# Design review: a minibinder for a Saccharospirillum DUF3024 protein

The starting design was a 90-residue minibinder that lay against its target, a DUF3024 domain-containing protein from Saccharospirillum, using two helices and the segment between them.

Target: MSASVENPVTLPEFVRRQAEHSLARFLEHRRRGIELTGQLYKTALVIQQTTPHPLTRETVTLPIALLNWHEDRWRLYFRGTRGRWLRVPDSPELSRPEPLLDAVYDDQLGIFWRQ

Starting binder: LNYLLNKLGKSILNGKFSEDSEEAKELVKEFKKRNPKKSKLKLKILKSILKYESSDGSSESEDVIDMDIGSESKEEKLLYFLEIIYKLFQ

Folding the sequences together gives this model.
Amino acid sequence: MSASVENPVTLPEFVRRQAEHSLARFLEHRRRGIELTGQLYKTALVIQQTTPHPLTRETVTLPIALLNWHEDRWRLYFRGTRGRWLRVPDSPELSRPEPLLDAVYDDQLGIFWRQ
Amino acid sequence: LNYLLNKLGKSILNGKFSEDSEEAKELVKEFKKRNPKKSKLKLKILKSILKYESSDGSSESEDVIDMDIGSESKEEKLLYFLEIIYKLFQ
Repeated sequence: MSASVENPVTLPEFVRRQAEHSLARFLEHRRRGIELTGQLYKTALVIQQTTPHPLTRETVTLPIALLNWHEDRWRLYFRGTRGRWLRVPDSPELSRPEPLLDAVYDDQLGIFWRQ
Repeated sequence: LNYLLNKLGKSILNGKFSEDSEEAKELVKEFKKRNPKKSKLKLKILKSILKYESSDGSSESEDVIDMDIGSESKEEKLLYFLEIIYKLFQ
């Protein structure tokens, strides 16, 4: 059986290396690179923000966006409750993550960044 | 608005929230009232939130991913989430 037919549990090797490269370049060229980080987790590229906690005032790192690889495309999600992530309506499905990363940074709708 | 968000938060914490509830309907009504030009995308986001945060869990799998990342408590996750809704009204 070919692994390309199965729904993968983690990113395919090529996609993972591509995502790591894209993430590194994204963080390197942004004003808020110190406050933003990213990680690969299962099939997802997760963007996190470091910010003071509203209740305790301690610095915390919060996941604010998730890009998930499925059927050869990246899809963009924003945070829900209970560990759920919700698809951003009308956002494109793309073979490359960079335009979705740009959308997270720009946050035109105010749904990613924590104030 | 704060009254409606408080009711929504309590319903979500109690596991009793439904998109057909009176608080969900009132929230959509209030959004349309405050945004007479009707930002289609913001309304879609609000409706998606109400649909997929319902306790019955009937959402489409591609539109919802269960991936619990981070160390926040249930209450902290809810506060962040209500903040997103509040910002949609701004």

The binder's third helix covered target F78, P89, L109 and I111. Its short strand and flanking loops paired backbone to backbone with target G83, W85 and R87, while its fourth helix met target R79, T81 and R114. All structures and outcomes here reflect a model's predictions, not laboratory measurements.

Mutations always refer to the binder. Each candidate was built from, and compared with, the incumbent, the best design up to that point.

## 1. L41W, K42F, I84W

Together, L41W, K42F and I84W were predicted to be harmful and were dropped. Binder W41 added contact with target V88, and binder W84 hydrogen-bonded to the target G110 backbone. However, binder positions 42 and 45 lost target L109, and binder M67 lost its backbone pairing with target G83. The added bulk may have shifted how the binder sat.

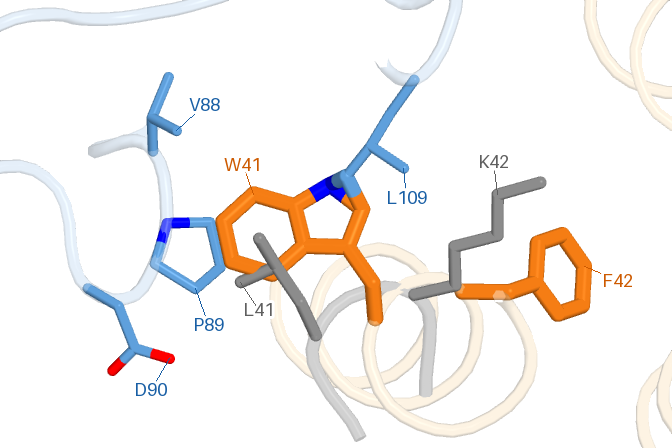
L41W and K42F, with old side chains gray and new ones orange, beside target V88, P89, D90 and L109 in blue. Only one of the repeated predictions is pictured each time, with dashes for its possible hydrogen bonds; the text follows the consensus of the predictions, so the two can differ.

## 2. L41I, D63R, I84V

L41I, D63R and I84V were predicted to be harmless, but with no gain the incumbent stayed. Both aliphatic replacements kept their partners. Binder position 63 held target R87 through the backbone, which probably explains why it tolerated a charge reversal.

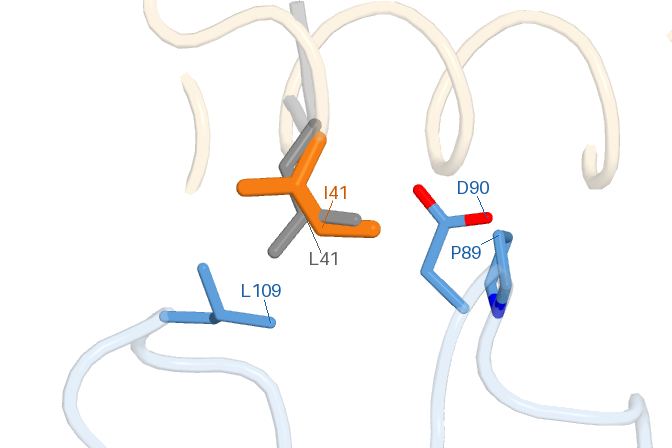
L41I beside target P89, D90 and L109.

## 3. M67F, Y80F

With M67F and Y80F, binding was about as likely, by the model, and neither was kept. Binder F67 retained its backbone bonds and still lay against target Y41 and L66. Lacking a hydroxyl, binder F80 lost the hydrogen bond to the target F112 backbone but found target P54 and L62, perhaps a fair exchange.

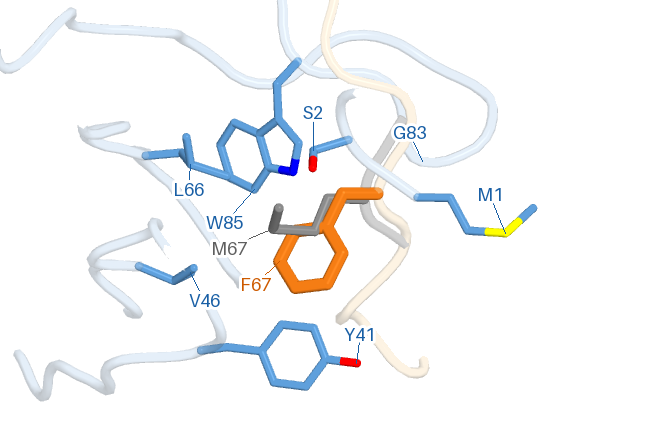
M67F among target Y41, V46, L66, G83 and W85.

## 4. K77Q, Y80F

Pairing K77Q with Y80F was predicted to be harmless and left the incumbent in place. Binder K77 had only grazed the target, whereas Q77 hydrogen-bonded to the backbone of target R82 and G83. Binder F80 again gave up the bond to target F112, so gains and losses may have cancelled.

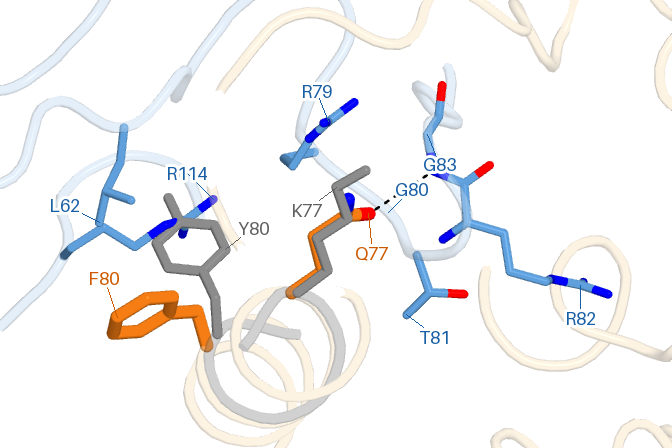
K77Q and Y80F near target L62, R79, R82, G83 and R114.

## 5. M67F, E76K, Y80D

M67F, E76K and Y80D made the candidate far less likely to bind, by the model, and were discarded. Binder position 76 lost its hydrogen bond and packing with target H53. Binder D80 formed a salt bridge with target R79 but surrendered the tyrosine's packing and hydrogen bond. Since M67F had been tolerated earlier, the charge changes were the likelier cause.

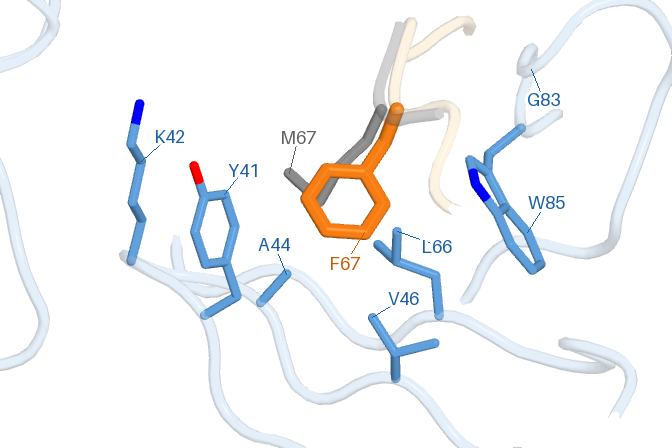
M67F surrounded by target Y41, V46, L66, G83 and W85.

## 6. E62D, K77F

E62D and K77F were predicted to be harmless, and the incumbent stood. The shorter acid at binder position 62 exchanged a like-charged neighbour, target E71, for a salt bridge with target R75. Binder F77 rested on target R79, G80 and T81, but binder E72 and Y80 lost their hold on that arginine, possibly offsetting the gains.

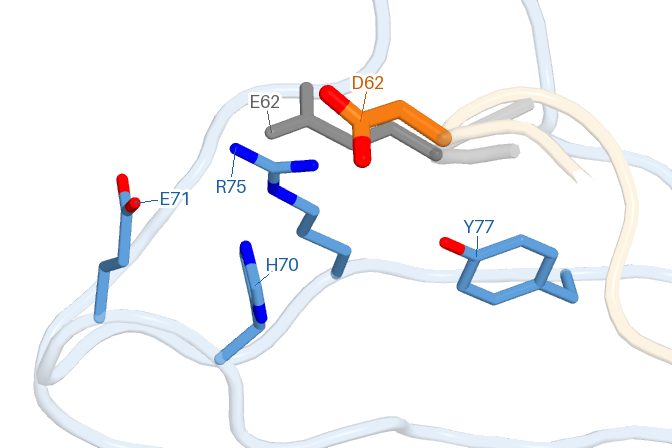
E62D near target H70, E71, R75 and Y77.

## 7. L41F, L78F, L88F

The combination of L41F, L78F and L88F was predicted to be very harmful and was rejected. Binder F41 kept the leucine's partners, F78 made no lasting contact, and F88 reached target I111. The modest contact changes did not explain so large a drop, though the rings might have crowded the binder's own helices.

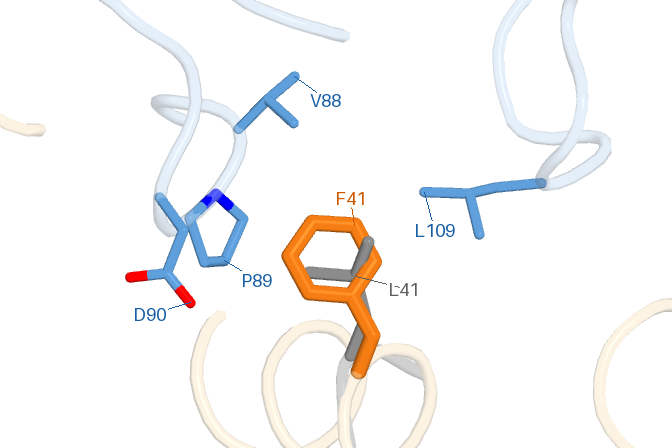
L41F beside target V88, P89, D90 and L109.

## 8. E72Q, I84M

By the model, E72Q and I84M left binding about equally likely, and neither was adopted. Binder Q72 still leaned on target L62 but lost the salt bridge to target R79, suggesting that bridge was dispensable. Binder M84 remained on target I111 and also reached target F78.

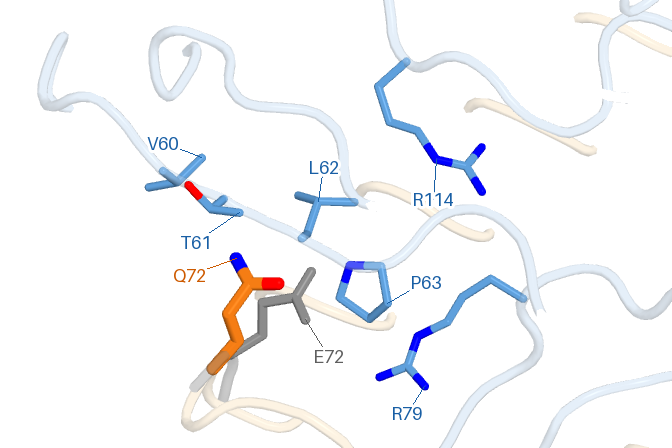
E72Q near target L62, P63, R79 and R114.

## 9. I65K, F81Q, E83W

I65K, F81Q and E83W were predicted to be harmful and went no further. Binder I65 had nestled against target N68 and Y77 and paired with the target W85 backbone, all of which the lysine lost. Binder Q81 kept its neighbours, while binder W83 forfeited the salt bridge to target R114. Disturbed strand pairing was a plausible cause, although no mutation was tested alone.

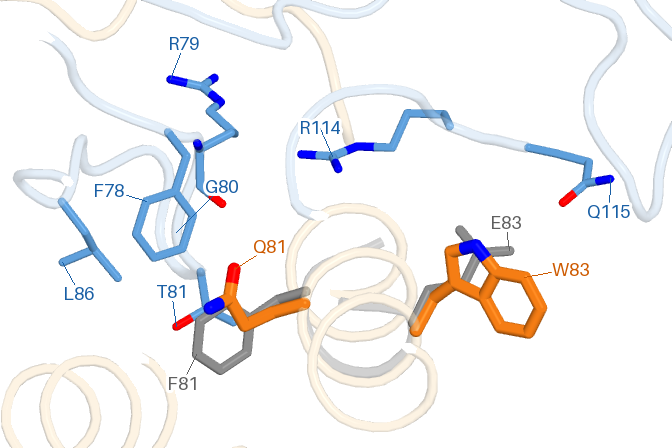
F81Q and E83W with target G80, T81, R114 and Q115.

## 10. Y52F, V64N

The candidate carrying Y52F and V64N was less likely to bind, by the model, and was set aside. Binder V64 had covered target R84 and L86, whereas asparagine offered only a hydrogen bond to the arginine. Binder F52 touched both, but positions 52 and 53 lost backbone-mediated bonds to target R84, T81 and R82. The new polar contact apparently did not repay these losses.

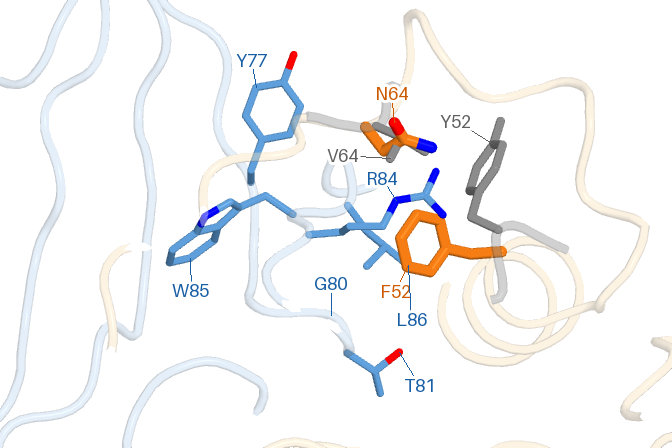
Y52F and V64N beside target T81, R84, W85 and L86.

## 11. K7R, K77E, Y80N

K7R, K77E and Y80N were predicted to be harmless but were not carried forward. Binder position 7 stayed out of contact. Binder E77 formed a salt bridge with target R79 and bonded to the backbone of target R82 and G83. This may have compensated for the smaller binder N80, which held target R114 but lost target R79 and F112.

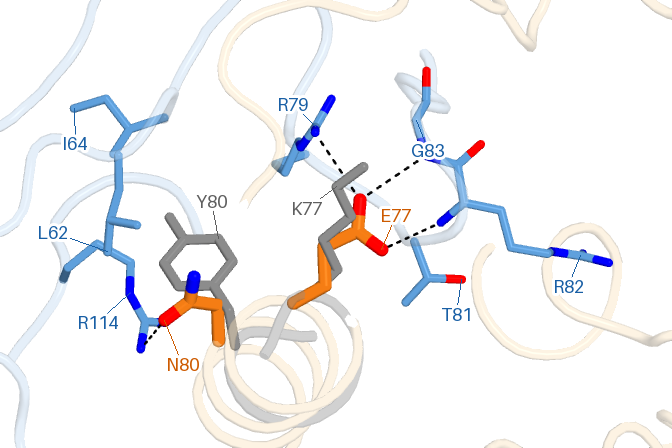
K77E and Y80N among target R79, T81, R82, G83 and R114.

## 12. L41M, K44N, V64E

L41M, K44N and V64E were predicted to be harmful, so the incumbent remained. Binder M41 lost target P89, and binder N44 replaced a salt bridge to target D90 with a hydrogen bond. Binder E64 paired with the charge of target R84 but left target L86. As in candidate 10, a polar residue here coincided with lost bonds at binder positions 52 and 53, suggesting that the valine helped seat them.

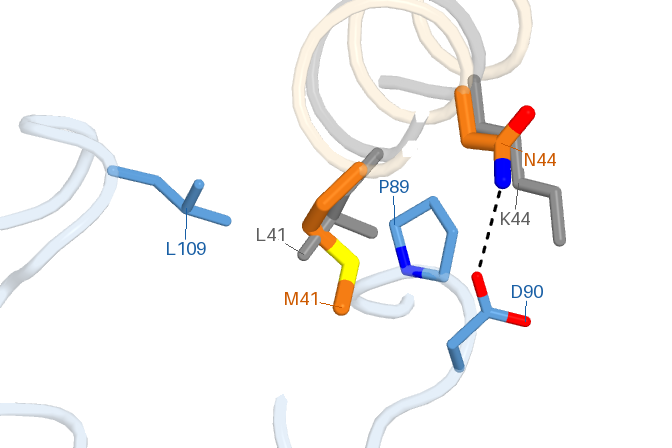
L41M and K44N beside target P89, D90 and L109.

## 13. I45T, D66I, F81V

I45T, D66I and F81V were predicted to be helpful, and this candidate became the incumbent. Binder T45 kept only target F78 from the isoleucine's hydrophobic patch, and binder I66 gave up the salt bridge to target R84. Binder V81 still met target G80 and T81, and binder L78 now settled against that threonine too. Smaller side chains may have let the helices fit better, but the contacts, mostly losses, did not explain the gain or single out a mutation.

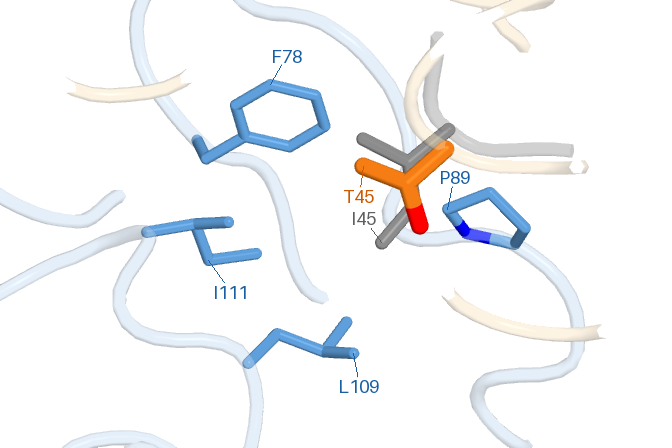
I45T among target F78, P89, L109 and I111.

## 14. S48F, Y80L

Adding S48F and Y80L made binding less likely, by the model, and both were dropped. Binder F48 reached target L86, R87 and P89, where serine had made no lasting contact, but binder T45 slipped off target F78. Binder L80 kept target R114 while losing target I64, R79 and the bond to F112. Either mutation could have been responsible.

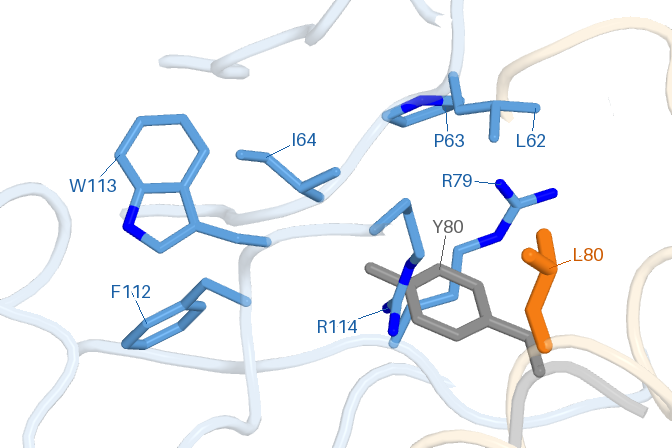
Y80L near target I64, R79, F112 and R114.

## 15. G70S, K77Q

With G70S and K77Q, the candidate was more likely to bind, by the model, and replaced the incumbent. Binder S70 gained contact with target P63. Binder Q77 hydrogen-bonded to target R79 and the backbone of target R82 and G83, although binder E72 and E83 lost salt bridges to target R79 and R114, respectively. A neutral amide plausibly suited this arginine-rich patch better than lysine. Still, K77Q had brought no net gain alongside Y80F in candidate 4, so it could not take sole credit.

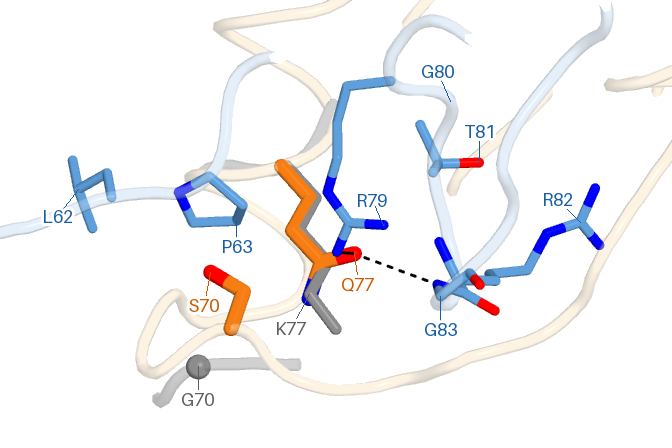
G70S and K77Q with target P63, R79, R82 and G83.

## 16. D56P, Y80F

D56P and Y80F were predicted to be very harmful and were discarded. The model could no longer place the binder reliably, leaving no contacts to interpret. Binder D56 had not engaged the target, but Y80F had been tolerated in earlier candidates, so proline may have distorted the loop leading into the binder's strand.

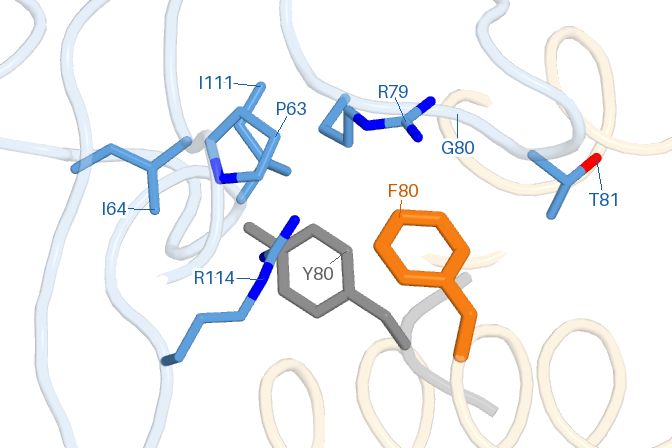
Y80F with target P63, I64, R79 and R114.

## The final design

Candidate 15 was the best overall, carrying I45T, D66I, G70S, K77Q and F81V. By the model, it was far more likely to bind than the starting design, and its interface was confidently predicted.

Final binder: LNYLLNKLGKSILNGKFSEDSEEAKELVKEFKKRNPKKSKLKLKTLKSILKYESSDGSSESEDVIIMDISSESKEEQLLYVLEIIYKLFQ

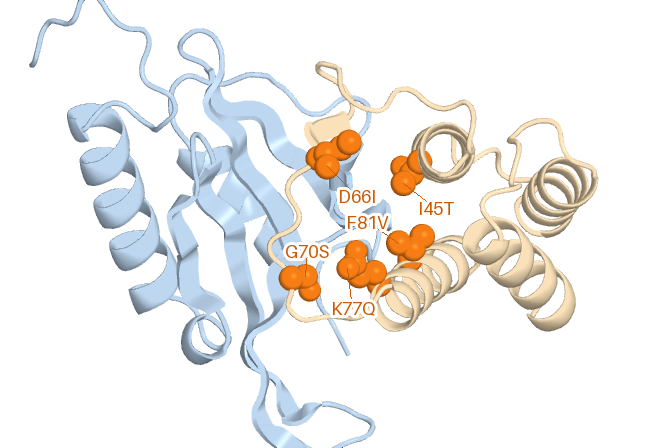
The whole final complex, with the target pale blue, the binder pale orange and side chains that differ from the start as orange spheres.

## What this target wants from a binder

The predictions favored backbone pairing from binder positions 63, 65 and 67 to target R87, W85 and G83, supported by hydrophobic side chains. Binder V64 covered target R84 and L86, binder I65 met target Y77, and binder M67 and I69 lay on target Y41. Position 67 also accepted phenylalanine, and position 63 either charge.

On the third helix, the favored arrangement had an aliphatic residue at binder position 41, lysine at 44 facing target D90, and binder Y52 and E53 bonding around target T81 to R84. On the fourth, it had binder E76 on target H53, a hydrogen-bonding glutamine at 77 and a moderately sized hydrophobic residue at 84 against target I111. Tyrosine at binder position 80 supplied packing and a hydrogen bond, though phenylalanine and asparagine were tolerated in some combinations. Binder T45, I66 and V81 were favored as a set, as were S70 and Q77.

The predictions argued against polar replacements at binder positions 64 and 65, several large aromatics added to the helices at once, E76K combined with Y80D, S48F combined with Y80L, and proline at 56. Each of these warnings came from mutations made together, so the blame on any single position remained an inference.